Q: The target is a threonine/serine exporter-like N-terminal domain-containing protein from Streptococcus.

Target sequence: MEESRELNAVIDVIMLAGTILLKSGSEIHRVEDTMIRIAHSQGIVDCNVLAMPAAIFFSIENTNISRMKRVTSSSYNIEKVCDVNQISRQLVGAD

Starting nanobody, numbered sequentially: QVQLQESGGGLVQAGGSLRLSCAASRSSLTPSSMNWYRQPPGMQRELVATIANDGGTDYADSVKGRFTISRDRARNTVYLQMNSLKPEDTGVYYCNAVVYYPLIGSGDEYWGQGTQVTVSS

Here is the predicted structure of the unmutated complex.
């Protein structure tokens, strides 16, 4: 079965949306529901989403299309954010 | 992927009627519109009728008032009722589905293999 570049781009956006929601602490079922709603808005009506703490799986029924994206435990380095804020405060205070 | 199969073509005398059917396979993709095109002998394929997912229809000027596009969602089938047929309506009739993706502002098209309509004088 041939996959279109357009459909693949849509799926990439769906996977990105799921990744963002999962990393932001959304409940697993909310991540899945949101990804399914986005897919439906694009005319992808028979799809499956499985969200887990460390991974998201997406597939379209009756096709060979499936995607998995590993979601690492942290998309932000809290120490680097803190370091940037600390440096910013130091620069302002050194007037 | 959307798979389309046309049927109902044939030979008919001028002034007669035919009903074309386009059966769509059950698909994980829902088309935003379904369309009928025709290719007259020796000519380019031309749009004949369209039905949008919301039910809106549109027709080529050459067929307005004579042809009607309709849809049976339960059977996943689109029809083209062709009345008052003219020899000029002769050609291969193709079913077409458009799947549009608002997120990327583009889409995909899928085509059937066509069914021959011949209108004799």
């Amino acid at each position: 079965m041939e996959e279109s570049r357009e459909l693949n781009a849509v799926i990439d956006v769906i996977m990105l949306a799921g990744t963002i929601l999962l990393k932001s602490g959304s409940e697993i079922h909310r991540v899945e529901d949101t990804m399914i709603r986005i897919a439906h808005s694009q005319g992808i009506v028979d799809c499956n989403v499985l969200a887990m703490p460390a991974a998201i799986f997406f597939s379209i029924e009756n096709t060979n299309i499936s995607r998995m994206k590993r979601v690492t435990s942290s998309s932000y380095n809290i120490e680097k954010v803190c370091d940037v804020n600390q440096i910013s405060r130091q620069l302002v205070g050194a007037d | 992927q959307v798979q389309l199969q046309e049927s109902g073509g044939g030979l008919v005398q001028a002034g007669g009627s035919l009903r074309l059917s386009c059966a769509a396979s059950r698909s994980s993709l829902t088309p935003s519109s379904m369309n009928w095109y025709r290719q007259p002998p020796g000519m380019q394929r031309e749009l004949v009728a369209t039905i949008a997912n919301d039910g809106g229809t549109d027709y080529a000027d050459s067929v307005k008032g004579r042809f009607t596009i309709s849809r049976d969602r339960a059977r996943n089938t689109v029809y083209l009722q062709m009345n008052s047929l003219k020899p000029e309506d002769t050609g291969v009739y193709y079913c077409n589905a458009v799947v549009y993706y608002p997120l990327i502002g583009s889409g995909d098209e899928y085509w059937g293999q066509g069914t021959q309509v011949t209108v004799s004088s």

A: All structures and outcomes here are computed, so experiments might show different effects on binding.

Q: What does glutamine in place of Pro102, in the binder's CDR3, do?

A: The design performs on a par with the start in silico. Proline only grazes the target's Ser41 and Gln42, while glutamine hydrogen-bonds to Gln42 through backbone and side chain. The added bonds bring no evident gain, and the start remains the working design.

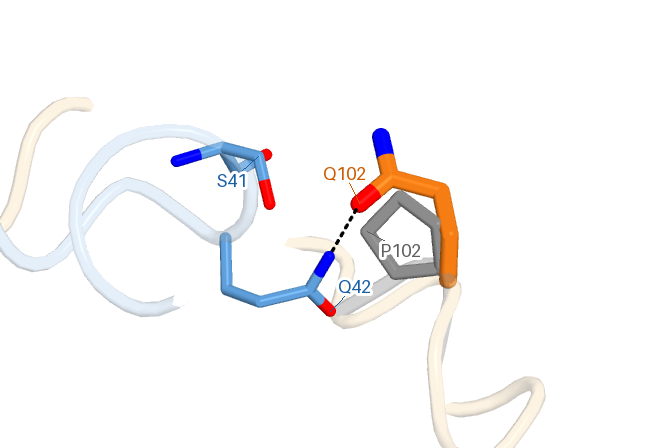
Glutamine (orange, new) in place of Pro102 (gray, old), with target Ser41 and Gln42 (blue). Here and below, any dashes link polar atoms that lie close in one sampled model; the discussion ignores those that don't recur across predictions.

Q: And alanine in place of Thr30, in CDR1?

A: This outperforms the start in silico and becomes the working design. The backbone hydrogen bond to target Gly43 persists, and alanine adds contact with target Val45. A nonpolar side chain probably suits that neighbor better than threonine's hydroxyl.

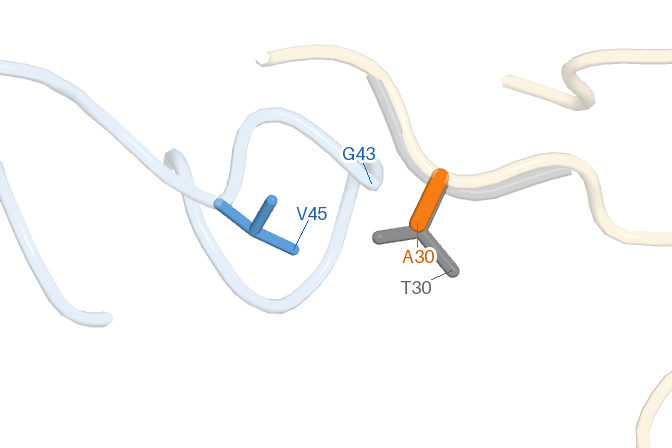
Alanine in place of Thr30, with target Gly43 and Val45.

Q: How about tyrosine in place of Ser28, also in CDR1?

A: It outperforms the working design in silico and is carried forward. Tyrosine gives up serine's hydrogen bond to the target's Glu61 backbone, but keeps the backbone bond to Val45 and contact with Asp46. Its ring also reaches target Leu7, Ile60, Thr63 and Ile65, and covering this largely hydrophobic patch likely explains the gain. Elsewhere, binder Leu103 gains contact with target Ile38, while binder Leu29 eases off target Ile44.

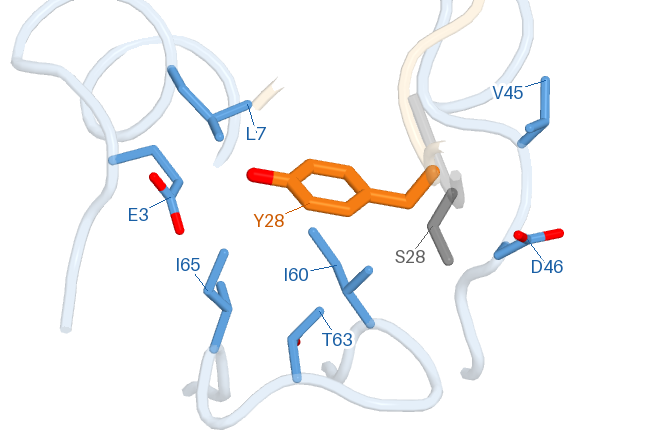
Tyrosine in place of Ser28, with target residues including Leu7, Ile60, Thr63 and Ile65.

Q: What about asparagine in place of Asp108, in CDR3?

A: In silico, it underperforms the working design. Aspartate hydrogen-bonds to target Ser4 but sits near the like-charged Glu6. Asparagine removes that repulsion and bonds to both, so the local contacts don't explain the decline.

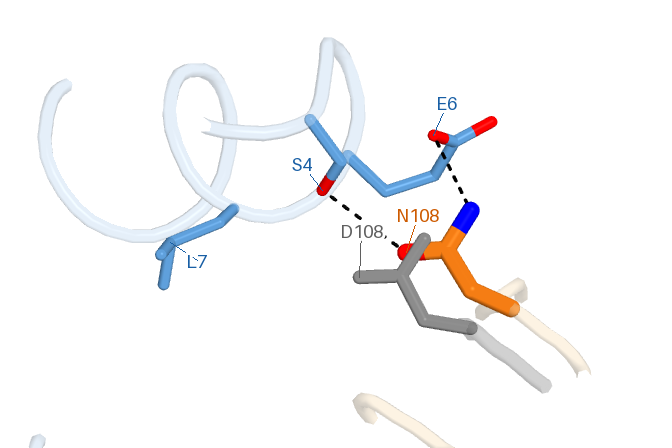
Asparagine in place of Asp108, with target Ser4, Glu6 and Leu7.

Q: Serine in place of Leu103, in CDR3?

A: The design underperforms badly in silico, and no reliable binding arrangement emerges. Leucine rests against the target's helical Val13, Ile38 and Gln42, with a backbone hydrogen bond to Gln42. Small, polar serine presumably cannot replace this hydrophobic anchor.

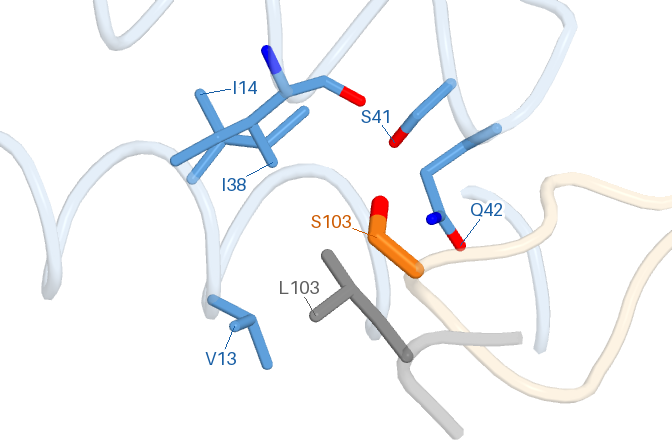
Serine in place of Leu103, overlaid on the earlier pose, with target residues including Val13, Ile38 and Gln42.

Q: What happens with phenylalanine in place of the binder's Tyr101?

A: It underperforms in silico. Both rings lie against target Glu6, Leu7, Val10 and Gln42, though binder Leu103 loses contact with target Ile38. Tyrosine's hydroxyl seems to matter, but no specific bond accounts for that.

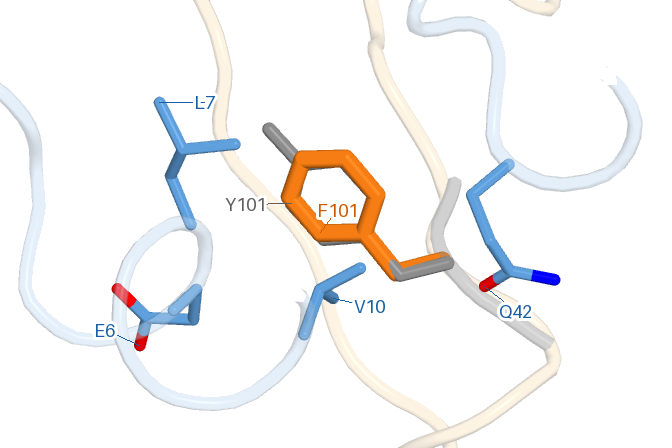
Phenylalanine in place of Tyr101, with target Glu6, Leu7, Val10 and Gln42.

Q: And phenylalanine in place of Leu103?

A: That underperforms the working design in silico. The ring keeps all of leucine's contacts, but neighboring binder Ile104 loses touch with target Glu6. The site may fit a branched aliphatic side chain better than a bulkier, flat one.

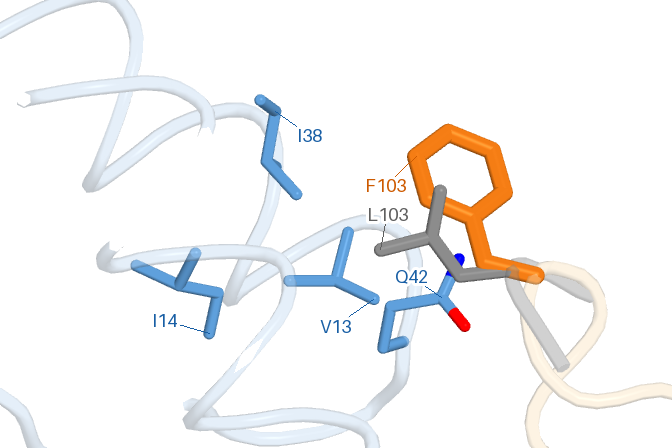
Phenylalanine in place of Leu103, with target Val13, Ile14, Ile38 and Gln42.

Q: Take threonine in place of Tyr101 together with tyrosine in place of Ile104.

A: The pair underperforms by a wide margin in silico, leaving the binder's placement uncertain. Tyr101 and Ile104 both cover the target helix around Glu6 and Val10. Shrinking one and enlarging the other may spoil that fit, though their effects can't be separated.

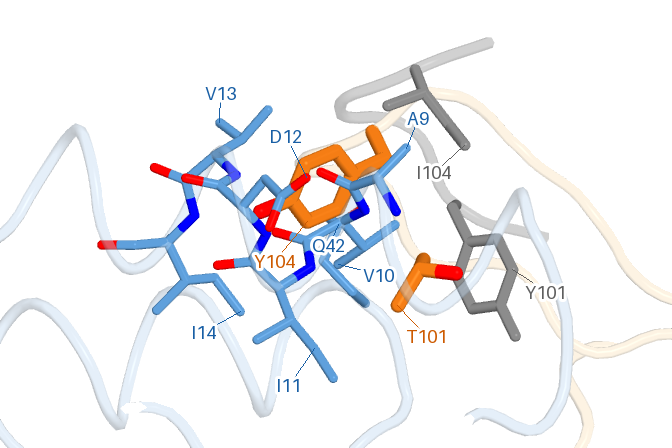
Threonine in place of Tyr101 and tyrosine in place of Ile104, overlaid on the earlier pose, with target residues including Ala9, Val10 and Gln42.

Q: In CDR1, what of tyrosine in place of Ser27 with leucine in place of Tyr28?

A: In silico, the design underperforms severely. The pose shifts, Leu28 finds no consistent partner, and Tyr27 merely brushes target Met1, Val45 and Asp46. Losing Tyr28's hydrophobic contacts and backbone bond is a plausible cause, but neither edit is isolated.

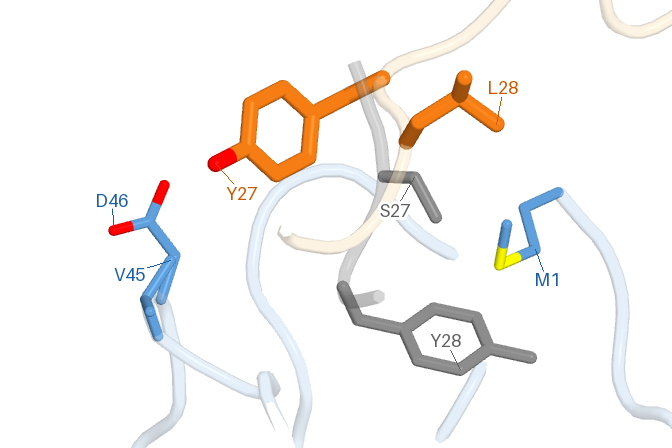
Tyrosine in place of Ser27 and leucine in place of Tyr28, with the old binder overlaid on the new pose beside target Met1, Val45 and Asp46.

Q: Glycine in place of Leu103?

A: It heavily underperforms in silico. The backbone bond to target Gln42 survives, but the side-chain contacts with Val13, Ile38 and Gln42 vanish. That bond alone appears insufficient.

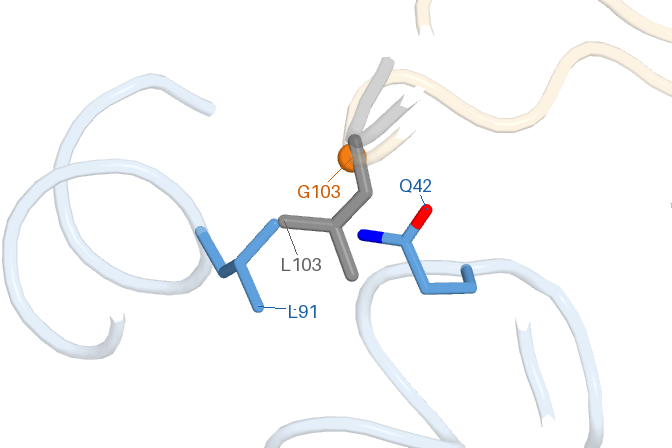
Glycine in place of Leu103, with the old binder overlaid on the new pose beside target Gln42 and Leu91.

Q: How does lysine in place of the binder's Ile104 fare?

A: It underperforms drastically in silico, with no dependable pose. Isoleucine sits against target Glu6, Ala9 and Val10. Lysine might seem a partner for the glutamate, but a flexible, charged chain probably suits the nonpolar neighbors poorly.

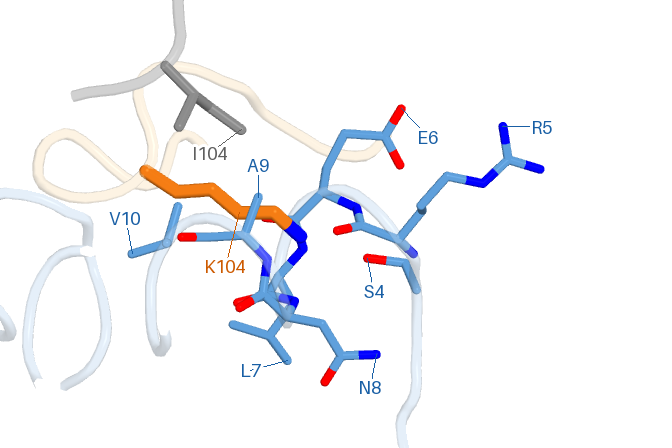
Lysine in place of Ile104, overlaid on the earlier pose, with target residues including Glu6, Ala9 and Val10.

Q: And histidines in place of both Tyr101 and Pro102?

A: Together they underperform in silico. Both histidines hydrogen-bond to target Gln42, but His101 lacks tyrosine's contact with target Leu7. The new bonds may not repay the lost hydrophobic cover, though neither edit can be blamed individually.

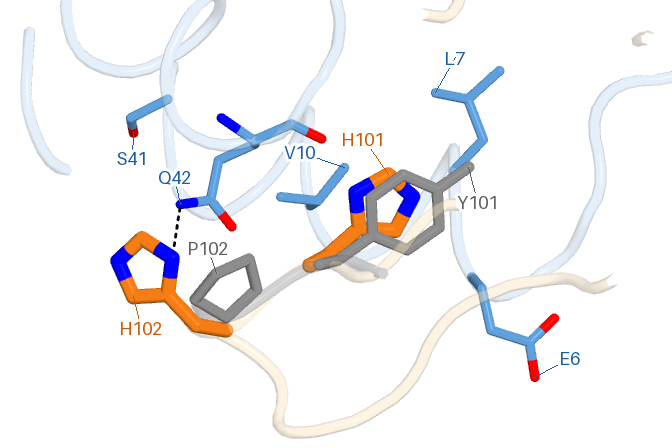
Histidines in place of Tyr101 and Pro102, with target Glu6, Leu7, Val10, Ser41 and Gln42.

Q: What about isoleucine in place of Tyr100, in CDR3?

A: This design underperforms in silico. Either residue only skims target Gln42, so direct contacts explain little. Binder Leu103 loses touch with target Ile38, hinting that Tyr100 may support the loop's shape.

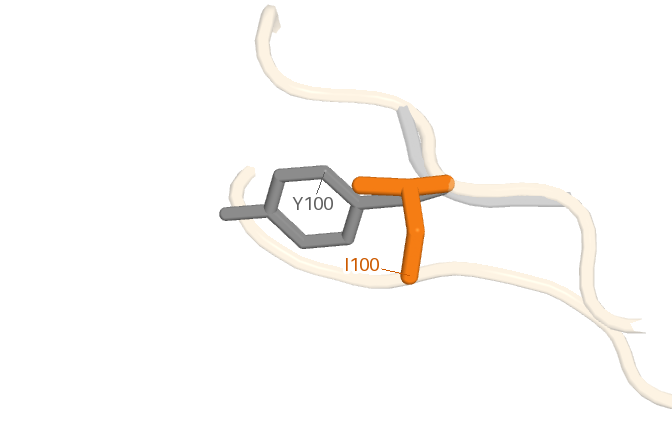
Isoleucine in place of Tyr100, with no target residue close enough to draw.

Q: Valine in place of Leu29, in CDR1?

A: It underperforms sharply in silico. Leucine only lightly meets target Leu7, Gly43 and Ile44, and valine actually makes firmer contact with Leu7. The contacts don't explain so large a drop; perhaps leucine helps position CDR1.

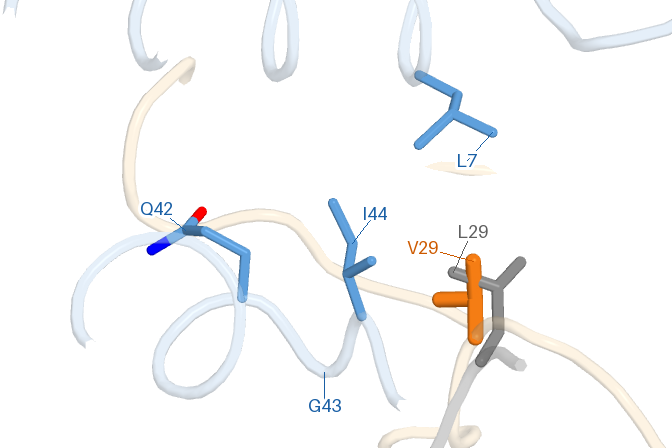
Valine in place of Leu29, with target Leu7, Gln42, Gly43 and Ile44.

Q: What comes of isoleucine in place of Ala30 with glutamine in place of Pro102?

A: The combination outperforms the working design in silico and replaces it. Ile30 keeps the backbone bond to target Gly43 and lies against both Gly43 and Val45, while Gln102 hydrogen-bonds to target Gln42. Binder Leu103 trades target Ile38 for Val10, which binder Ile104 releases. Glutamine alone made no difference earlier, which points toward isoleucine, but the background has changed and both may contribute.

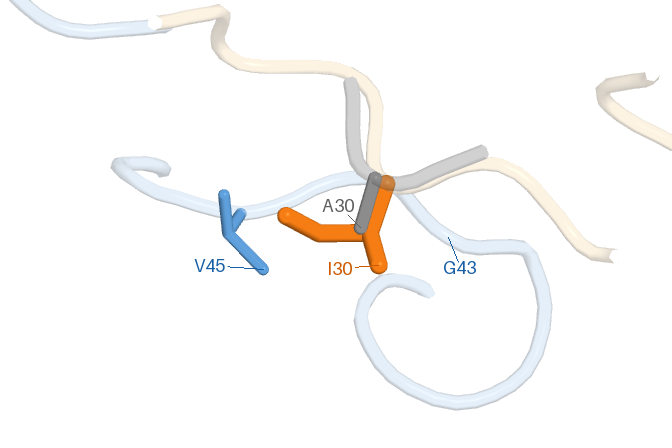
Isoleucine in place of Ala30, with target Gly43 and Val45.

Q: Leucine in place of the binder's Asp108?

A: In silico, it greatly underperforms the new working design. Leucine touches target Ser4 and Glu6 but cannot keep the hydrogen bond to Ser4. This polar spot seems ill suited to a hydrophobic side chain.

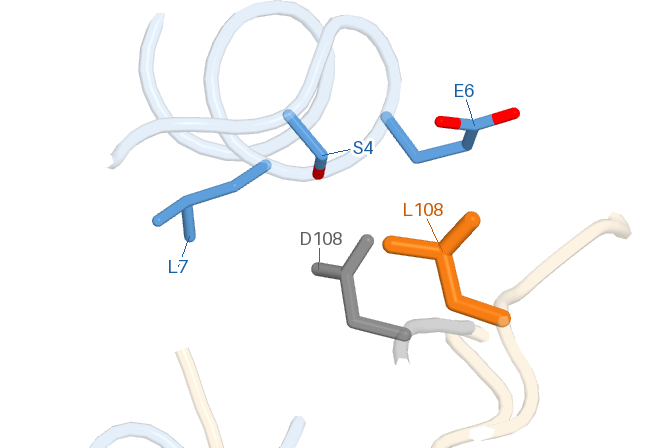
Leucine in place of Asp108, with target Ser4, Glu6 and Leu7.

Q: And tyrosine in place of Asp108?

A: It also underperforms by far in silico. The ring leans on target Ser4 and Glu6 without that hydrogen bond. Losing the bond may matter, but asparagine kept it and still fell short, so aspartate's charge may contribute too.

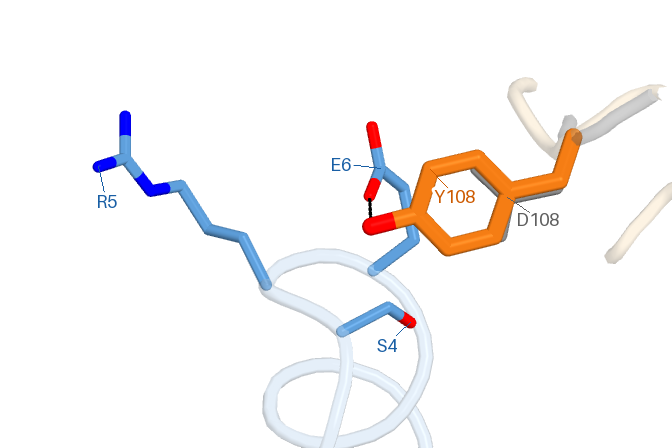
Tyrosine in place of Asp108, with the old binder overlaid on the new pose beside target Ser4, Arg5 and Glu6.

Q: In CDR3, what of tyrosine in place of Ser106 with proline in place of Gly107?

A: The pair underperforms in silico. Both positions stay at the fringe of target Glu6, so direct contacts offer no explanation. Exchanging flexible glycine for proline could strain the loop, but that edit isn't isolated.

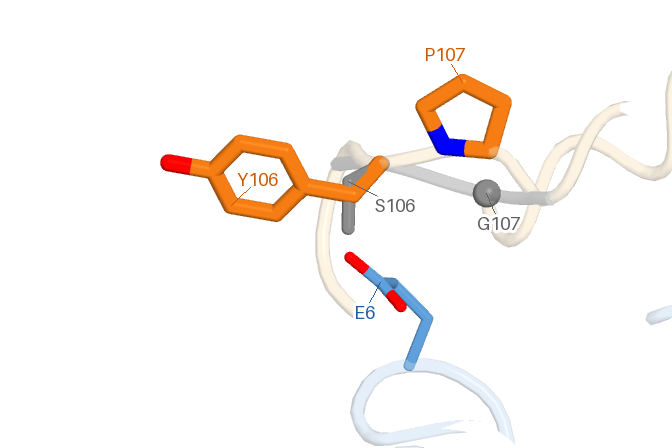
Tyrosine in place of Ser106 and proline in place of Gly107, with the old binder overlaid on the new pose beside target Glu6.

Q: Aspartate in place of the binder's Leu29?

A: The design underperforms steeply in silico. Aspartate skirts target Gly43 and Ile44 and loses leucine's faint contact with Leu7. A charge is probably unwelcome here, yet nonpolar valine also fared poorly, suggesting that leucine's shape matters.

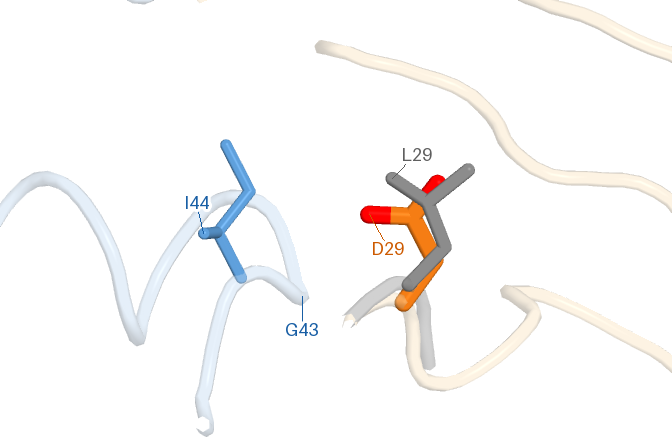
Aspartate in place of Leu29, with the old binder overlaid on the new pose beside target Gly43 and Ile44.

Q: Which design is best overall?

A: The one carrying Tyr28, Ile30 and Gln102 outperforms the start by a wide margin in silico, with a confidently predicted interface.

Its sequence: QVQLQESGGGLVQAGGSLRLSCAASRSYLIPSSMNWYRQPPGMQRELVATIANDGGTDYADSVKGRFTISRDRARNTVYLQMNSLKPEDTGVYYCNAVVYYQLIGSGDEYWGQGTQVTVSS

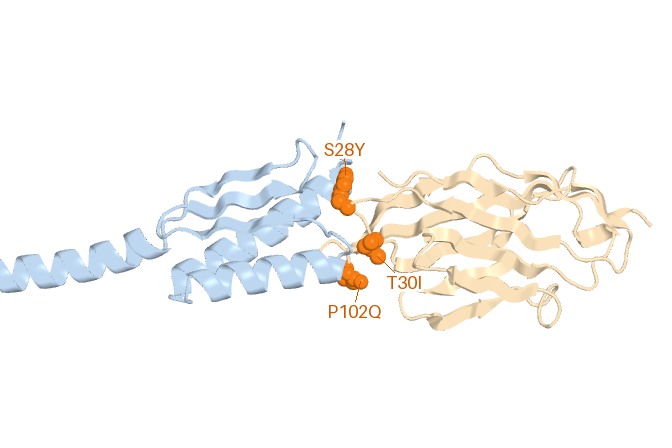
The final complex, target pale blue and binder pale orange, with side chains that differ from the start as orange spheres.

Q: What does this target want from a binder?

A: The predictions favor hydrophobic cover combined with backbone hydrogen bonds. In CDR1, that means tyrosine at 28 over the target's Leu7, Ile60 and Ile65, and a nonpolar residue at 30 beside target Val45, with their backbones bonded to Val45 and Gly43 respectively.

In CDR3, they favor Tyr101 and the branched, aliphatic Leu103 and Ile104 against the target's helices, plus Asp108 bonded to target Ser4. Position 102 accepts proline or glutamine.

They disfavor small or aromatic residues at binder position 103, lysine at 104, bulky hydrophobic residues at 108, and replacing Leu29 or Tyr100, however marginal their contacts look.